The target is a DUF3168 domain-containing protein from Odoribacter splanchnicus.

Target sequence: MKQEISTLIYDTLKGIVEIYPVLADVEDSKNLPVPYAIYQLKESGNKTKETVKKVYDTGIFIVTDTYEIAWEIIHKVEEAINLLDRSSICVSAITGEVKYDGEDRRYVGEMSFTIKKL

Starting nanobody, numbered sequentially rather than by an antibody scheme: DVQLVESGGGLVQPGGSLRLSCAASGRTDSIKAMGWFRQAPGKEREFVVAISRLGITVDAVSLEGRFTISRDNAKNTVYLQINSLRPEDTAVYYCASSRSPLRWRSGSEGAYNYWGQGTLVTVSS

Predicted structure:
Amino acid sequence: MKQEISTLIYDTLKGIVEIYPVLADVEDSKNLPVPYAIYQLKESGNKTKETVKKVYDTGIFIVTDTYEIAWEIIHKVEEAINLLDRSSICVSAITGEVKYDGEDRRYVGEMSFTIKKL
Amino acid sequence: DVQLVESGGGLVQPGGSLRLSCAASGRTDSIKAMGWFRQAPGKEREFVVAISRLGITVDAVSLEGRFTISRDNAKNTVYLQINSLRPEDTAVYYCASSRSPLRWRSGSEGAYNYWGQGTLVTVSS
């Protein structure tokens, strides 16, 4: 189930932006071609006598050369993620912001949202 | 400059719970993430958990989810809830903040720019 959601997010992002693993070496990552994105997925939920509800807290970090491209990609990702909101998947709490990283001289778009699946 | 003040440390029995607080002041607009590290006697300081301004969290896998971070943006404060306390959780707990929008996720001390003085948690029978 977590892998199914991870694959869904990956497939959604790969059509919009280049994806790299979260644990890439920091020194080498400074020279990666932009734009690219990193996503993370955190599963939560408890097993009980009732149906187990799984909640996935998703973070996406988008690295770009310009403020405008960061927002452009955020909006494309938001549109694509909203299309996942259907009868079997609920997407909520989509937020985003863009910050400048003076050390790496890159803009970083951060997006956060929640996925629920039954 | 960012100033971080921890509180809530103390003596607790095994199996108990404790909630630590860290209040940030100063140039809080520069904070991209806040988190917790700990240092047990005779050990290296280790990453516990951190949270971004938007609520994205990263935690150390070895801690098995017993540590939960939350934030109150209105107070520029983060909280660490520690459940099912064990004697090995005895440590000085440090609050830290990062101005880096990406590197804070590594849990490396080098990704954190400002540090609190620490608060002692002792777990003993």

All structures and binding effects described here are computational predictions, not measurements.

## Mutant 1

Judged against the starting design, which is the first baseline, S52->A with S100->G and L102->I confers greatly diminished predicted binding. In the baseline, binder S52 hydrogen-bonds to target E110, L102 packs against target F61, and S100 only grazes target D101. Alanine cannot donate the serine's side-chain hydrogen bond, which may contribute, but the mutant has no reliable pose in which to trace the loss.

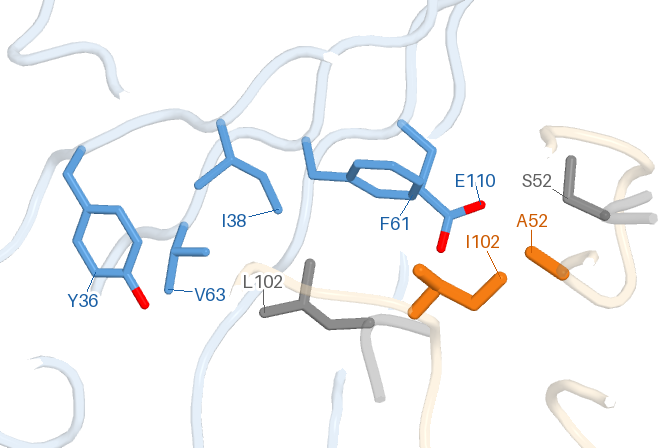
L102->I and S52->A near target Y36, F61 and E110, with old side chains in gray, new ones in orange and target residues in blue. These views use one predicted model apiece and draw its polar contacts as dashes; the text counts only contacts that most of the models share.

## Mutant 2

The K32->Y, V58->M and P101->R substitutions sharply reduce predicted affinity. Beforehand, binder K32 lies against target K99, V58 brushes target Q40, and P101 rests on target D101 and V108. A long, charged arginine may fit the proline's site poorly, although the new contacts are too uncertain to tell.

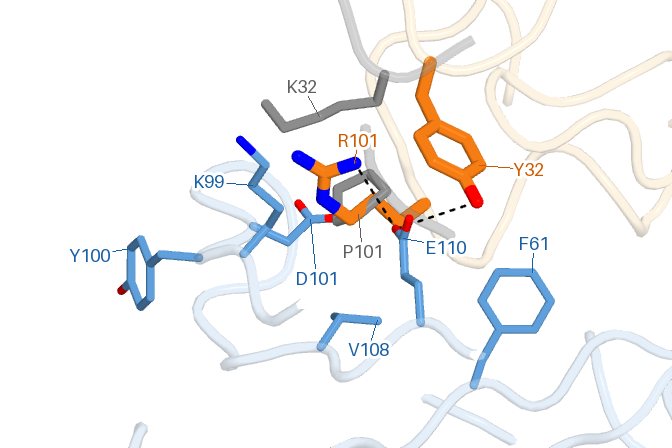
P101->R and K32->Y beside target K99, D101, V108 and E110.

## Mutant 3

I56->V with T57->S and D59->N is a predicted loss for binding. In the baseline CDR2, I56 covers target G59, F61, E110 and S112, T57 hydrogen-bonds to target Q40 and K42, and D59 forms a salt bridge with the same lysine. The mutant cannot be placed with confidence, but two smaller side chains and a lost charge plausibly loosen this loop's hold on the target strands.

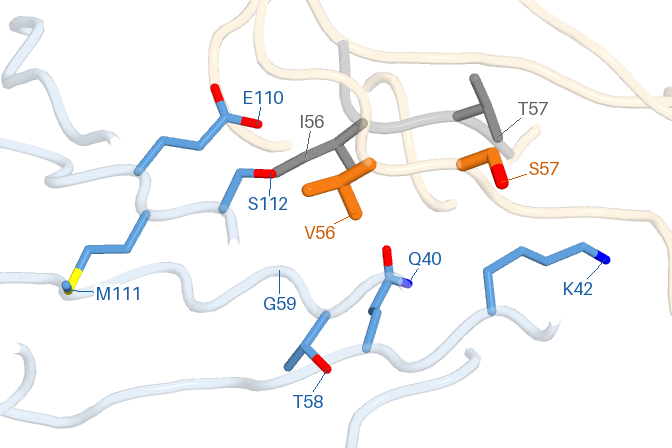
I56->V and T57->S with target Q40, K42, G59 and E110.

## Mutant 4

The combined I56->V, S100->E and R105->L change is predicted to hurt binding severely. No dependable binding mode emerges. Valine trims a side chain that meets target F61, as binder R105 also does, while glutamate at binder position 100 could be repelled by target D101. These effects cannot be separated.

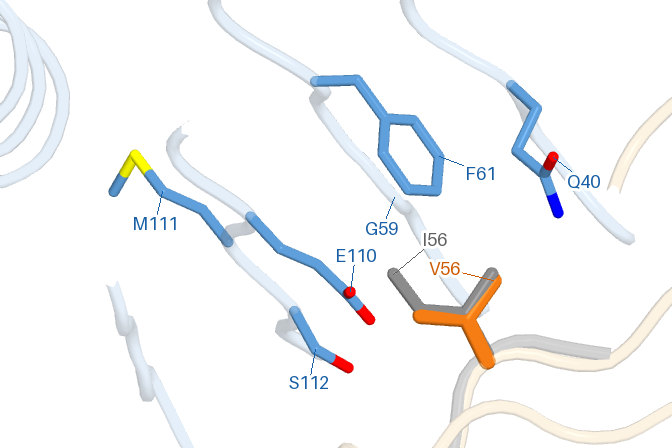
I56->V laid onto the baseline pose, near target G59, F61, E110 and S112.

## Mutant 5

Relative to the baseline, S52->R with L54->G and R105->Y confers much weaker predicted binding. The mutant's position is unresolved, including whether its tyrosine inherits the contact of binder R105 with target F61. It lacks both the S52 hydroxyl that bonds to target E110 and the L54 side chain that lies across target G96, E97 and E110, so a poorer CDR2 fit is one likely cause.

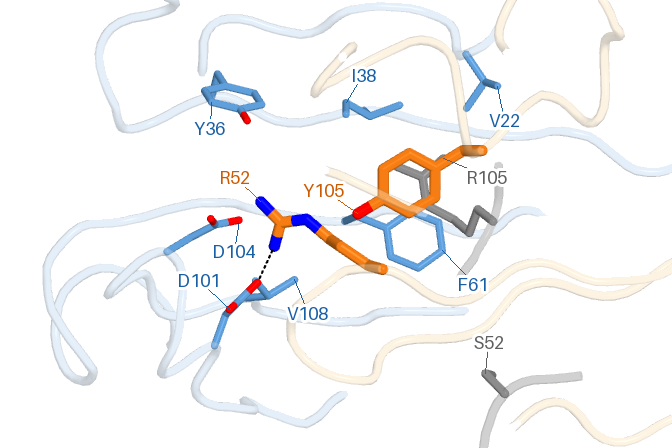
R105->Y and S52->R with target V22, I38, F61 and D101.

## Mutant 6

The K32->Y, V58->I and R105->L substitutions enhance predicted affinity. Binder Y32 retains the packing against target K99 and adds packing and a hydrogen bond to target E110. Binder I58 only skims target Q40 and K42, and L105 meets target F61 as the arginine did.

Removing positive charge beside a lysine and a hydrophobic ring, while gaining a hydrogen bond, may explain the improvement. K32->Y and R105->L also occur in mutants 2 and 4, respectively, so a substitution cannot be dismissed because its group fares poorly. All three substitutions enter the new baseline.

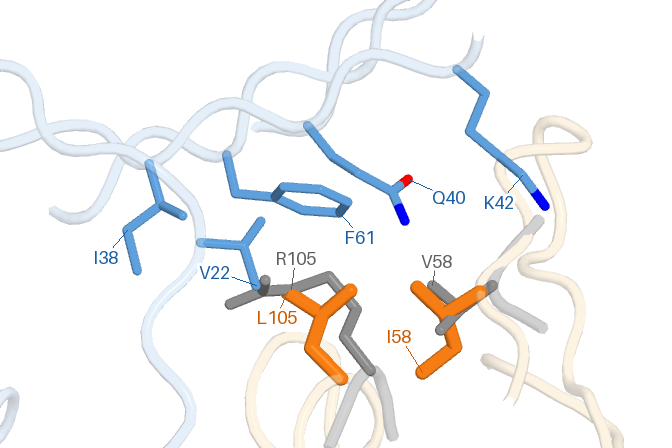
R105->L and V58->I near target Q40, K42 and F61.

## Mutant 7

I56->T with S108->T and Y112->F is a predicted gain for binding. Binder T56 packs less widely than isoleucine, but stays against target F61 and gains a hydrogen bond to target E110. Threonine's methyl and hydroxyl groups seem suited to a site between an aromatic ring and a carboxylate. Binder positions 108 and 112 make no persistent target contact before or after, so T56 is the likeliest contributor, though it is not tested alone. This mutant becomes the baseline.

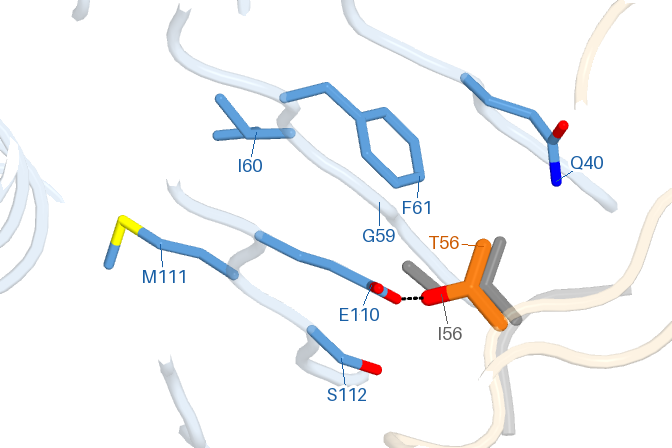
I56->T among target G59, F61, E110 and S112.

## Mutant 8

The R53->K, L105->W and S106->M change hurts modelled binding substantially. Binder R53 forms a salt bridge with target E97, despite lying near target K99, whereas K53 holds no stable contact. Binder W105 reaches target I38 as well as F61, and M106 keeps the serine's contact with target V26. The added packing apparently fails to offset the lost salt bridge, or the tryptophan is itself too bulky.

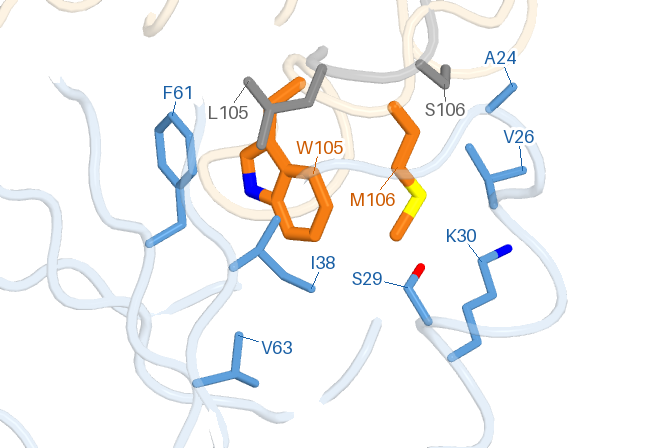
L105->W and S106->M beside target V26, I38 and F61.

## Mutant 9

Compared with the baseline, R103->Y with L105->Y and S106->A confers diminished predicted binding. Binder R103 forms salt bridges with target E103 and D104, although it lies close to target K30. Y103 exchanges these for packing on the target's helical V26, S29 and K30, plus packing and a hydrogen bond at D104. Binder Y105 adds target I38, while A106 retains only a glancing contact with target V26. Again, broader packing may be poor compensation for lost charge pairs.

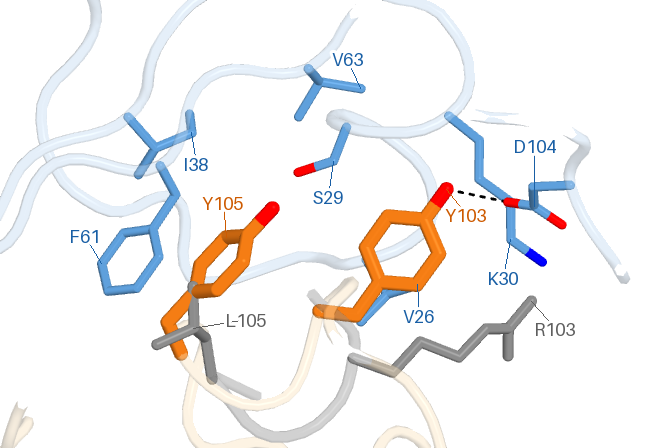
R103->Y and L105->Y with target V26, K30, I38, F61 and D104.

## Mutant 10

The P101->M, L105->M and N113->D substitutions raise predicted affinity. Binder M101 preserves the packing on target K99, D101 and V108 and adds a backbone hydrogen bond to D101, plausibly because methionine has the amide hydrogen that proline lacks. Binder M105 extends from target F61 to V22, a reach that suits a flexible hydrophobic chain.

Binder D113 brings a like charge near target E103, so it may be merely tolerated. Elsewhere, binder Y32, L54 and R99 gain packing on target F61, T95 and E103, respectively, while binder W104 leaves F61. All three substitutions are carried into the baseline.

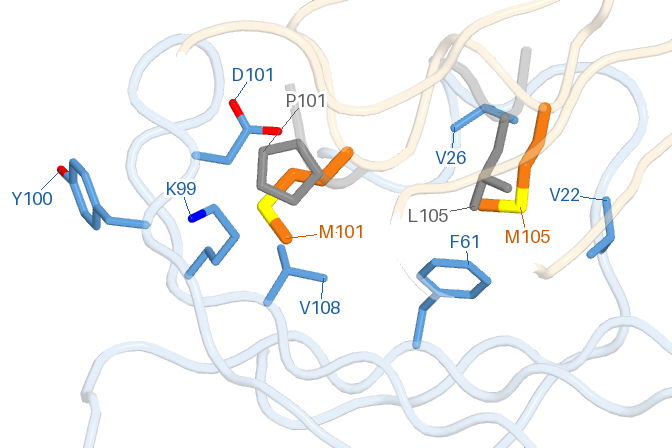
P101->M and L105->M near target V22, F61, K99, D101 and V108.

## Mutant 11

T56->I with M101->P and M105->L is a large predicted loss for binding. These reversions remove the side-chain hydrogen bond to target E110, the backbone hydrogen bond to target D101 and the packing on target V22. Binder I56 regains packing on target E110 and S112, and W104 returns to target F61, but this appears insufficient. The result supports the baseline residues as a group without ranking them.

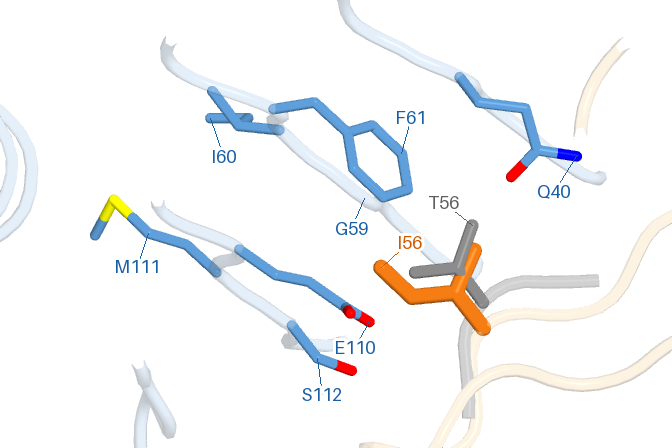
T56->I beside target Q40, F61, E110 and S112.

## Mutant 12

The T56->A, S100->I and D113->N change is expected to hurt binding greatly. The modelled complex is too uncertain for its contacts to be read. Alanine lacks the hydroxyl that bonds to target E110, and isoleucine adds bulk where binder S100 lightly meets target D101 and E103. Either could outweigh any relief from neutralizing binder D113.

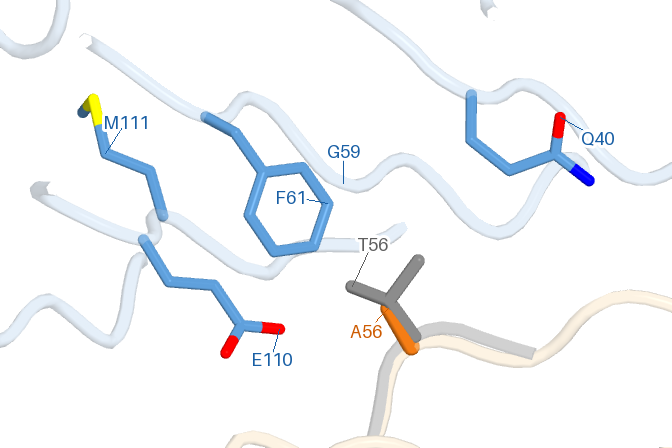
T56->A superimposed on the baseline pose, with target Q40, G59, F61 and E110.

## Mutant 13

Judged against the baseline, Y32->F with G55->V and L102->Y confers weaker predicted binding. Binder F32 loses the tyrosine's hydrogen bond to target E110 and its packing on target F61 and K99, and V55 finds no lasting partner. Binder Y102 leaves target F61 for a wider patch that includes Y36, V108 and a hydrogen bond to D104. The pose shifts, and the links from binder S52 to target E110 and from binder R53 to target E97 are lost, suggesting that the new CDR3 contacts come at CDR2's expense.

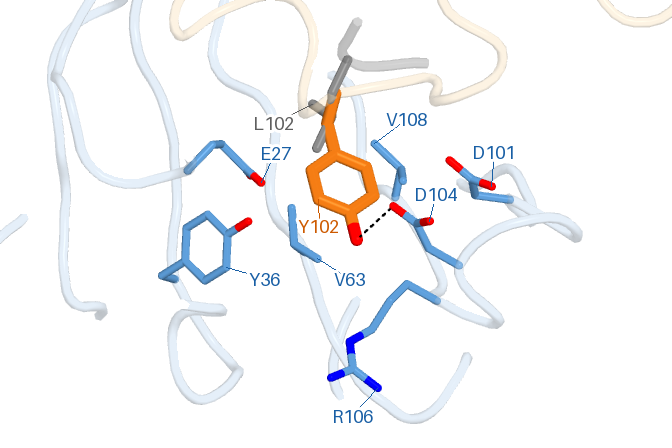
L102->Y among target Y36, V63, D101, D104 and V108.

## Mutant 14

The Y32->F, S52->A and R53->G substitutions strongly reduce predicted affinity. They remove hydroxyls that bond to target E110, along with the salt bridge to target E97. Binder F32 now lies against target K99, Y100, D101 and V108, and A52 against target F61. The backbones of binder G53 and L54 bond to E110 instead, but seem an inadequate replacement for the side-chain network.

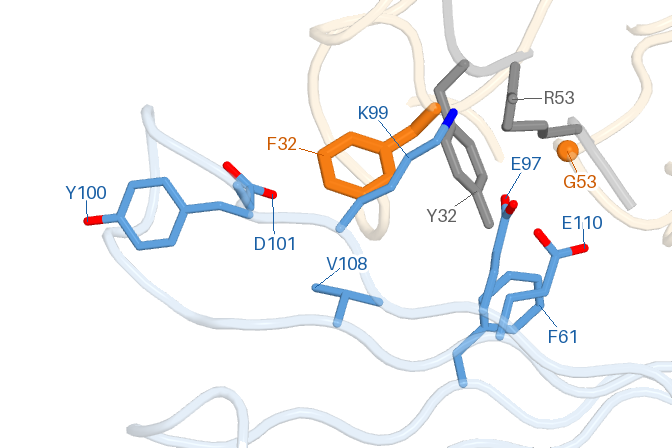
Y32->F and R53->G with target E97, K99, D101 and E110.

## Mutant 15

T56->I with R103->G and F112->Y is a major predicted loss for binding. No trustworthy pose is obtained. Isoleucine again removes the hydroxyl directed at target E110, and glycine may make CDR3 too flexible even as it removes a positive charge near target K30. Binder F112 has no consistent target contact, so the interface offers no explanation for that position.

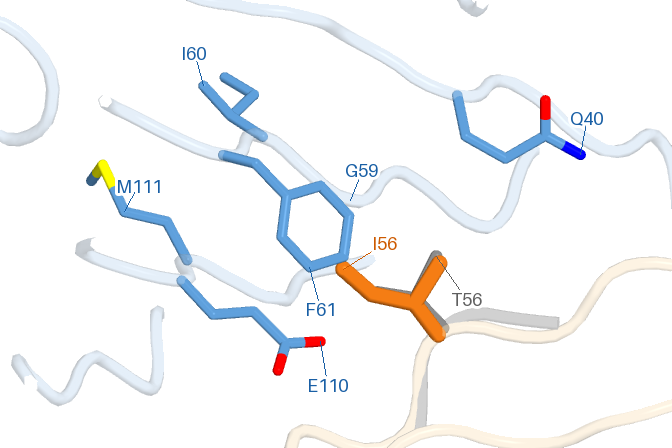
T56->I overlaid on the baseline pose, near target Q40, G59, F61 and E110.

## What the predictions favor

The best design is mutant 10, which has a confidently modelled interface and far better predicted binding than the start. It carries K32->Y, I56->T, V58->I, P101->M, R105->M, S108->T, Y112->F and N113->D.

Final sequence: DVQLVESGGGLVQPGGSLRLSCAASGRTDSIYAMGWFRQAPGKEREFVVAISRLGTTIDAVSLEGRFTISRDNAKNTVYLQINSLRPEDTAVYYCASSRSMLRWMSGTEGAFDYWGQGTLVTVSS

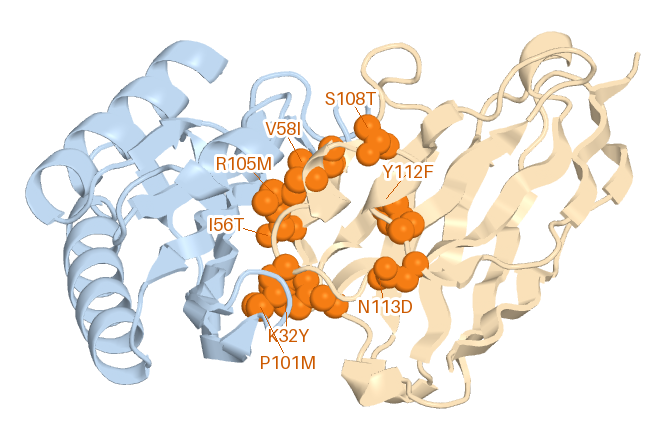
The whole final complex, with the target in pale blue, the binder in pale orange and side chains that differ from the start as orange spheres.

Because every mutant combines substitutions, preferences at single positions remain inferences. The predictions favor hydroxyl groups around target E110, supplied by binder Y32, S52 and T56. They also favor keeping complementary charges, with binder R53, D59 and R99 paired to target E97, K42 and E103, respectively. Backbone hydrogen bonds from binder T57 to target Q40 and from binder M101 to target D101 complete the polar framework, and position 101 appears best served by a hydrophobic residue with a free backbone amide.

Around target F61, V63 and V22, the predictions favor aliphatic side chains such as binder L102 and M105, with L54 covering the target strand from T95 to E97. They argue against large aromatics at binder positions 102 and 105 and against replacing S100, although these appear only alongside other changes. Above all, they disfavor giving up the hydroxyls around target E110, or established salt bridges, in exchange for more packing.